The surface this nanobody covers is largely helical, with acidic side chains, a nonpolar patch and a few short loops. It belongs to the sulfhydryl light chain from Lophotrochozoa. Every structure and binding outcome here is computed by a model, not measured.

Target: MSKLSKEEIEEAKEVFELFDFWDGRDAEVDASKIGDVIRCVGLNPTLEIVKKNGGTDKMGEKSYKFEEFLPIHETIMNTLEQGTFADYMEAFKTFDREGQGYISGAELRHLLSSLGERLNDDQVDEIIRNTDLQEDLEGNVKYEEFIKKVMAGPYPD

Starting nanobody: QVQLQESGGGLVQAGGSLRLSCAASGHTSSTRLVGWFRQAPGKEREFVGAIYLSDGSTSYADSVKDRFTISRDNAKNTVYLEMNNLKPEDTAVYYCAASRSRSRFPLLPRKYNYWGQGTQVTVSS

In silico complex, binder last:
Amino acid sequence: MSKLSKEEIEEAKEVFELFDFWDGRDAEVDASKIGDVIRCVGLNPTLEIVKKNGGTDKMGEKSYKFEEFLPIHETIMNTLEQGTFADYMEAFKTFDREGQGYISGAELRHLLSSLGERLNDDQVDEIIRNTDLQEDLEGNVKYEEFIKKVMAGPYPD
Amino acid sequence: QVQLQESGGGLVQAGGSLRLSCAASGHTSSTRLVGWFRQAPGKEREFVGAIYLSDGSTSYADSVKDRFTISRDNAKNTVYLEMNNLKPEDTAVYYCAASRSRSRFPLLPRKYNYWGQGTQVTVSS
């Protein structure tokens, strides 16, 4: 997981304080506004991502102090950095120029270690095992099915 | 807003080396990722490599791995692409691009917010 740098924390604090000013200077920002704080620092979360991470639809339901906001910001930043199903599909298609829906197991391992920063061979092996990856006799993998398993996670719901 | 300016392109013989520079100006503190792309005539734009500015980690396309190196000089807000053992197939316009996000997908052009104008690299046989 990525951590916020000192400079990013300082930027987030400046923006948080602007929103605190608009909320009456109680050192807190309404949970309905945390998405806007994050957008002001240059990230673009969906409303769904914000609500999953402590945002609300209506003002007045709860609010956050800056120290409570920072972990939320960091979680949303990491969620955005991991990417969507469409991002994975687009990336795998770069290696599947013929549009067959397959890549070699070696290409898949390379992509996983190149897409995700700092995935080592053990981490790649863990993902492959957890998704029950199936290679055909030539060592090729249906990557759409693999991506669906990765995005669903080990526990449904 | 961030503005990017590439420099260092030119004509070089096969086997030679070049260093490209990508100088950033404006609100550079918001940049987390810098990528290099290239486009040869009649071909689609292709990913070359990228550097994450927070920790200096890099990622490269297979076609340039072990020949190209990306580095940075934070004091100058500049990222470099050192290209060694150049081949005629490396001939292209090289672009640098910057992203506000530490995207897991540095190879995808749509992840980049800002683009330079490009610099021509020509490798003769």
């Amino acid at each position: 997981m990525s951590k916020l740098s000192k400079e990013e924390i300082e930027e987030a604090k400046e923006v948080f304080e602007l929103f605190d000013f608009w909320d009456g200077r109680d050192a807190e920002v309404d949970a309905s506004k945390i998405g806007d704080v994050i957008r002001c620092v240059g990230l673009n979360p969906t409303l769904e991502i914000v609500k999953k991470n402590g945002g609300t639809d209506k003002m007045g339901e709860k609010s956050y102090k800056f120290e409570e906001f920072l972990p939320i910001h960091e979680t949303i930043m990491n969620t955005l950095e991991q990417g969507t199903f469409a991002d994975y599909m687009e990336a795998f298609k770069t290696f599947d120029r013929e549009g067959q829906g397959y890549i070699s197991g070696a290409e898949l391992r390379h992509l996983l270690s190149s897409l995700g920063e700092r995935l080592n061979d053990d981490q790649v092996d863990e993902i492959i095992r957890n998704t029950d990856l199936q290679e055909d006799l030539e060592g090729n993998v249906k990557y759409e099915e693999f991506i669906k398993k990765v995005m669903a996670g080990p526990y449904p719901d | 807003q961030v503005q990017l300016q590439e420099s260092g392109g030119g004509l070089v013989q096969a086997g030679g080396s070049l260093r490209l520079s990508c100088a950033a100006s404006g609100h550079t503190s918001s940049t987390r990722l810098v990528g290099w792309f290239r486009q040869a005539p009649g071909k689609e734009r292709e990913f070359v490599g990228a550097i994450y500015l927070s920790d200096g980690s890099t990622s490269y396309a297979d076609s340039v791995k072990d020949r190209f190196t990306i580095s940075r000089d934070n004091a100058k807000n500049t990222v470099y692409l050192e290209m060694n053992n150049l081949k005629p197939e490396d001939t292209a316009v090289y672009y640098c691009a910057a992203s506000r996000s530490r995207s897991r997908f540095p190879l995808l052009p749509r992840k980049y917010n800002y683009w330079g104008q490009g610099t021509q690299v020509t490798v003769s046989s």

Numbering runs sequentially along each chain. Every substitution is in the binder and is made on the incumbent, the best design so far.

Does R32N+L108D improve predicted recognition of the target? Binder Arg32, in CDR1, forms salt bridges with target Glu8 and Glu81 and rests on Met77. Binder Leu108, in CDR3, lies against target Asp87 and Glu90.

Prediction: No, recognition worsens sharply, and no reliable complex emerges. Removing a positive charge and adding a negative one probably both suit this acidic surface poorly.

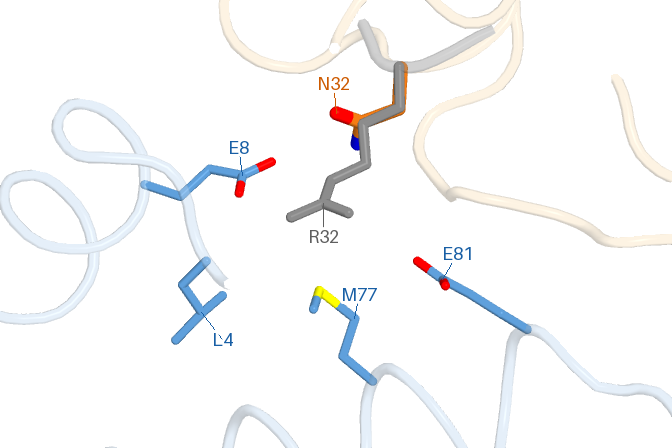
R32N, overlaid on the incumbent's pose near target Glu8, Met77 and Glu81, with the old side chain gray, the new one orange and target residues blue. Dashes in these pictures mark polar contacts in a single prediction; the description keeps to bonds found in a majority of the models.

Can F105N+L108K out-bind the incumbent in the model? Binder Phe105, in CDR3, nestles among target Gly83, Asp87, Tyr88, Ala91 and Leu115, while Leu108 borders the acidic pair.

Prediction: No, it falls far short, with no dependable placement. Lysine might complement the acids, but asparagine likely replaces a buried ring poorly.

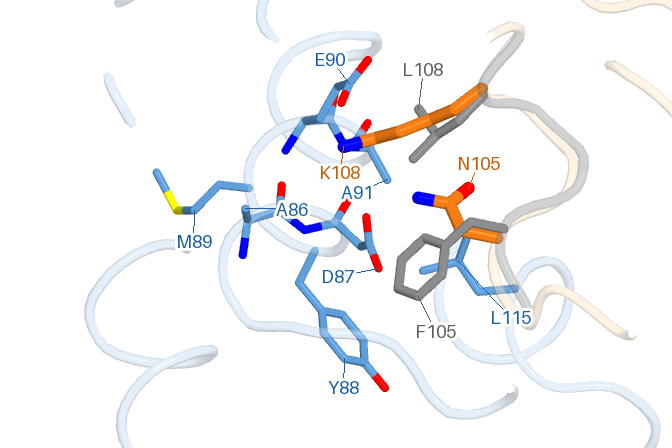
F105N+L108K, overlaid on the incumbent's pose beside target Asp87, Tyr88, Glu90, Ala91 and Leu115.

Is F105V a predicted upgrade for binding? It swaps that ring, which lies against target Tyr88, Ala91 and Leu115, for a smaller nonpolar group.

Prediction: No, it's a large downgrade, and the pose becomes uncertain. This lone substitution suggests that nonpolar character is not enough and that the site needs phenylalanine's size or shape.

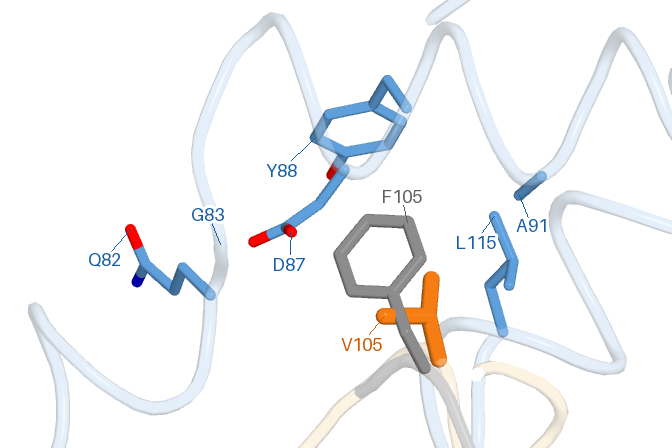
F105V, overlaid on the incumbent's pose among target Tyr88, Ala91 and Leu115.

Does R104A+L108Y confer better modelled recognition? Binder Arg104, in CDR3, hydrogen-bonds to target Tyr88, pairs backbones with Glu81 and touches Leu115 and Gly116. Binder Leu108 adjoins target Asp87 and Glu90.

Prediction: No, recognition is much worse, and the model cannot place the binder confidently. Alanine gives up side-chain hydrogen bonding and tyrosine may crowd the helix; either could be responsible.

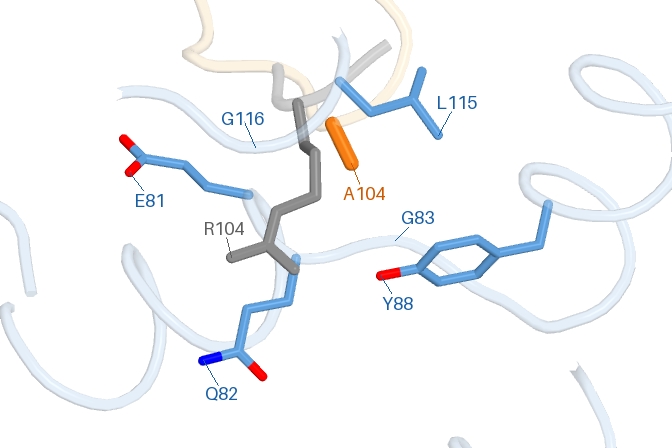
R104A, overlaid on the incumbent's pose near target Glu81, Tyr88, Leu115 and Gly116.

Is L107F+R110L expected to out-bind the incumbent? In CDR3, binder Leu107 touches target Ala91, and binder Arg110 forms salt bridges with target Asp87 and Glu90.

Prediction: No, it trails badly and has no trustworthy pose. Leucine cannot pair with acids, a plausible cause, though the ring's effect is not separated.

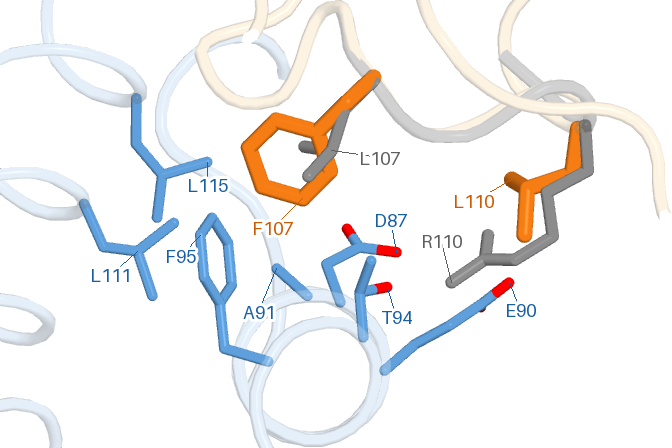
L107F+R110L, overlaid on the incumbent's pose by target Asp87, Glu90, Ala91 and Phe95.

Is R102S+R110S an upgrade in computed binding? Binder Arg102, in CDR3, hydrogen-bonds to target Ser2, leans on Glu81 and pairs with Glu117, close to the like-charged Arg118. Binder Arg110 bridges target Asp87 and Glu90.

Prediction: No, it's a steep downgrade, without a settled complex. The lost salt bridges probably outweigh any relief of repulsion.

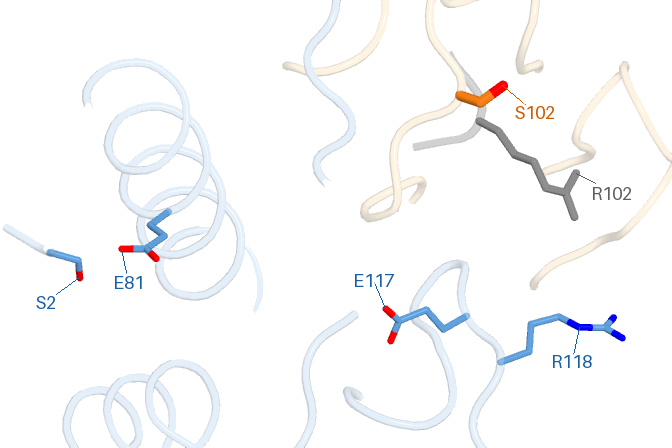
R102S with target Ser2, Glu81, Glu117 and Arg118.

Does S103V+L108I improve predicted recognition? Binder Ser103, in CDR3, only grazes target Glu81, and binder Leu108 sits on target Asp87 and Glu90.

Prediction: No, recognition drops greatly, and the placement is unreliable. The contacts do not explain so large an effect from such modest changes.

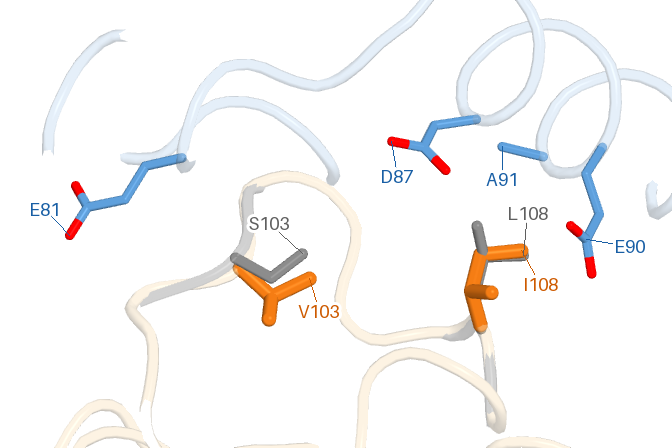
S103V+L108I, overlaid on the incumbent's pose near target Glu81, Asp87 and Glu90.

Can F105V+R110S out-bind the incumbent in the model? It replaces the binder's ring against target Tyr88 and Leu115, and its arginine against target Asp87 and Glu90.

Prediction: No, it falls well short, again lacking a credible pose. F105V does this alone, so little is learned about Arg110.

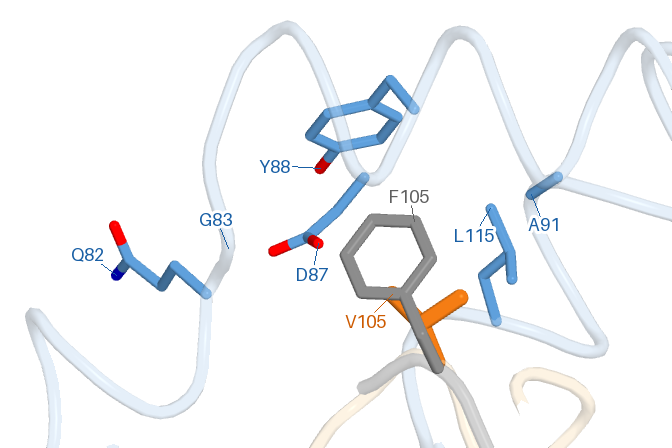
F105V, overlaid on the incumbent's pose beside target Asp87, Tyr88 and Leu115.

Is R104N+L108N a predicted upgrade? Binder Arg104 hydrogen-bonds to target Glu81 and Tyr88, and binder Leu108 covers target Asp87 and Glu90.

Prediction: No, it's a major downgrade, with the pose unresolved. Every variant altering Leu108 has fared badly, which hints that leucine matters, but each carries a second substitution.

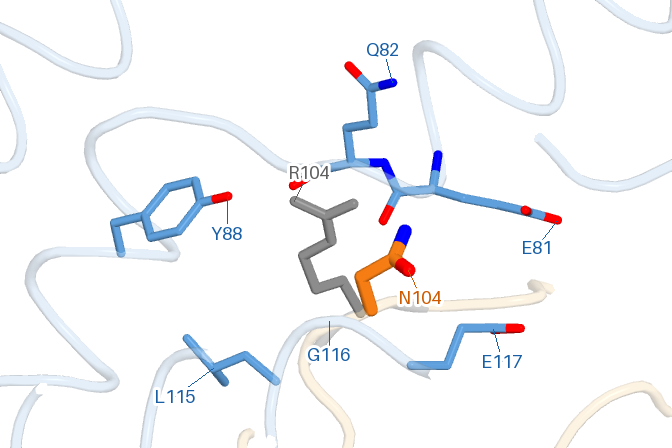
R104N, overlaid on the incumbent's pose near target Glu81, Tyr88 and Gly116.

Does S59K+L107F confer improved modelled recognition? Binder Ser59, in CDR2, brushes target Ser114, and binder Leu107 contacts target Ala91.

Prediction: Yes, recognition improves, and this becomes the incumbent. Binder Phe107 reaches target Phe95 as well as Ala91, while binder Lys59 skims target Ser113 through Gly116. Elsewhere, binder His27 meets target Glu11, and binder Arg102 loses its bond to target Ser2. The ring may fill the nonpolar patch better, though neither substitution is isolated. Its presence here points to R110L as the earlier liability.

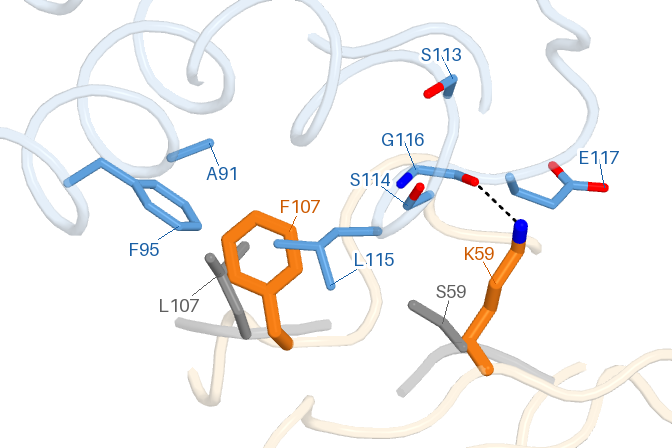
S59K+L107F with target Ala91, Phe95 and Ser113 through Glu117.

Is S29H+S103T expected to out-bind the new incumbent? Binder Ser29, in CDR1, rests on target Glu7, and binder Ser103 is at the fringe of target Glu81.

Prediction: Yes, it is, and both substitutions carry forward. Binder His29 and Thr103 keep the same partners, so the contacts leave the gain unexplained.

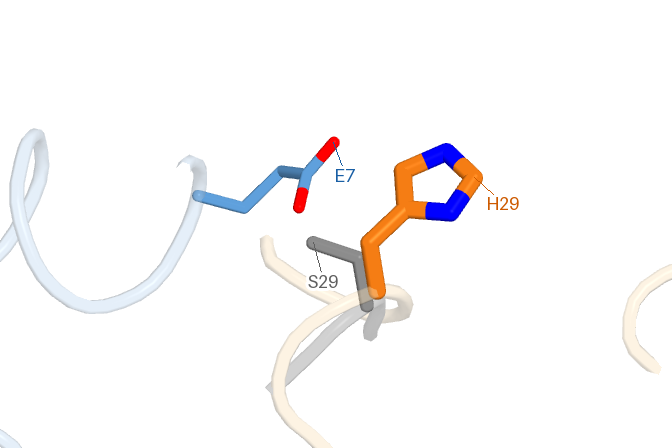
S29H beside target Glu7.

Is S101E+R102I an upgrade in computed binding? Binder Ser101, in CDR3, lightly touches target Leu43, Leu80 and Glu81. Binder Arg102 now bonds to target Ser2 again and lies on Glu81.

Prediction: No, it's a large downgrade, with no convincing pose. Adding an acid and removing a base beside target Glu81 is probably electrostatically unfavorable.

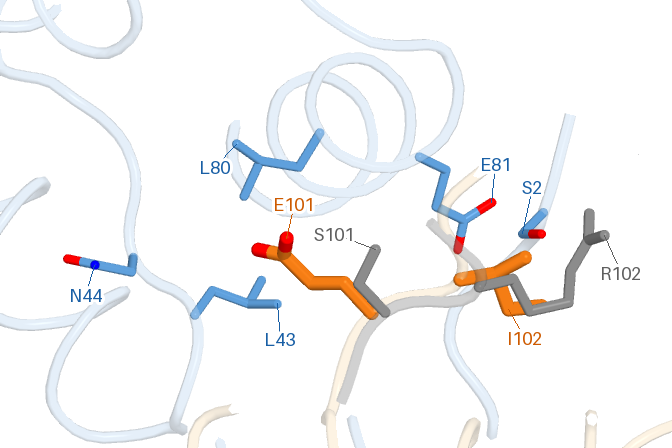
S101E+R102I, overlaid on the incumbent's pose near target Ser2, Leu43, Leu80 and Glu81.

Does R104N alone improve predicted recognition? Binder Arg104 now hydrogen-bonds to target Gln82 and Tyr88, touches Leu115, forms a salt bridge with Glu117 and pairs backbones with Glu81 and Gly116.

Prediction: No; recognition is essentially unaffected, and the incumbent stays. Binder Asn104 keeps both backbone pairings and bonds to the backbone of target Gly116 and Glu117, apparently making the charge dispensable. This casts suspicion on L108N in the earlier pair, although the background differs.

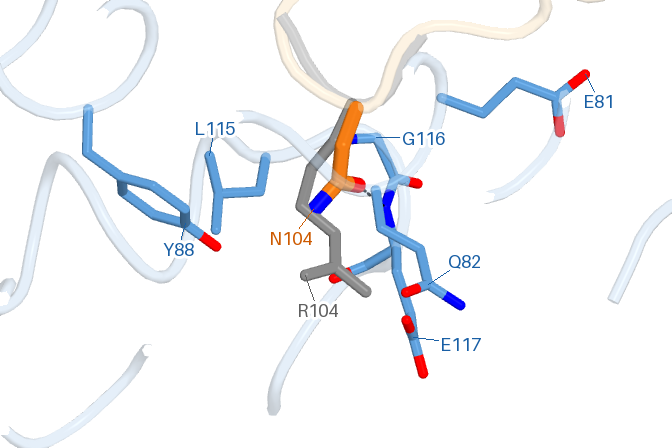
R104N with target Glu81, Gln82, Tyr88, Gly116 and Glu117.

Can S101Y out-bind the incumbent in the model? Binder Ser101 makes only glancing contact with target Leu43, Leu80 and Glu81.

Prediction: Yes, it can, and it takes over as incumbent. Binder Tyr101 presses against those residues and hydrogen-bonds to target Asn44, likely filling space that serine leaves empty. Binder His27 also gains a bond to target Glu14, while binder Arg104 loses its backbone pairing with target Glu81.

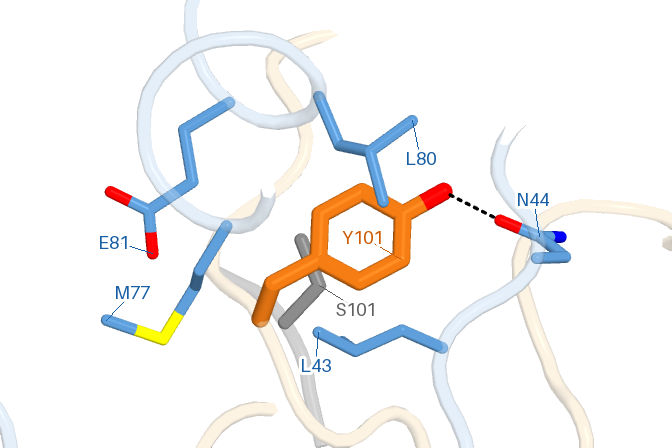
S101Y with target Leu43, Asn44, Leu80 and Glu81.

Is K59S+R104N a predicted upgrade? Binder Lys59 now bonds to the backbone of target Leu115 and lies on Gly116. Binder Arg104 bonds to target Gln82, Tyr88 and Gly116.

Prediction: No, it's a downgrade. Binder Ser59 only brushes target Ser114 and Arg118, and binder Phe107 leaves target Leu115. Binder Asn104 still bonds to the backbone of target Gly116 and Glu117. Since R104N was neutral earlier, losing lysine is the likelier cause, though this round does not isolate it.

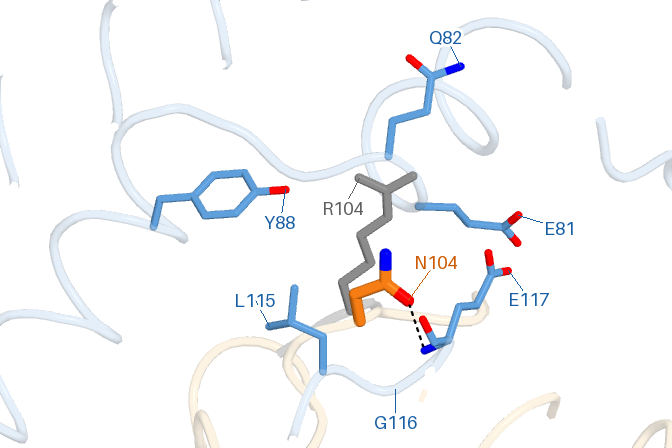
R104N near target Gln82, Tyr88, Gly116 and Glu117.

The best design carries S29H+S59K+S101Y+S103T+L107F. It is predicted to bind far better than the start, with moderate confidence in its interface.

Final nanobody: QVQLQESGGGLVQAGGSLRLSCAASGHTHSTRLVGWFRQAPGKEREFVGAIYLSDGSTKYADSVKDRFTISRDNAKNTVYLEMNNLKPEDTAVYYCAASRYRTRFPFLPRKYNYWGQGTQVTVSS

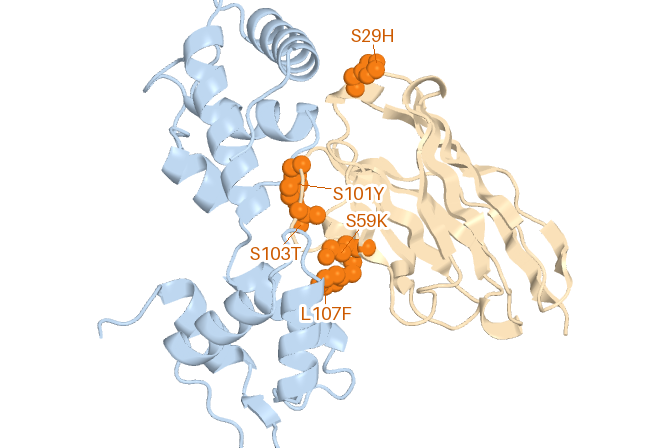
The final complex, with the target pale blue, the binder pale orange and the changed side chains as orange spheres.

The predictions favor a binder that combines aromatic packing with positive charge. The clearest cases are Phe105 against target Tyr88, Ala91 and Leu115, and Tyr101 against target Leu43, Asn44 and Leu80. Paired substitutions also support Phe107 on the nonpolar patch, Lys59 beside target Leu115 and Gly116, and His29 with Thr103.

Less directly, they favor keeping binder Arg32 by target Glu8 and Glu81, Arg102 by target Glu81, and Arg110 and Leu108 by target Asp87 and Glu90. Binder position 104 can accept asparagine in place of arginine, in at least one background. The changes to avoid are shrinking Phe105, stripping the arginines at 32, 102 and 110, and placing acids against the target's own.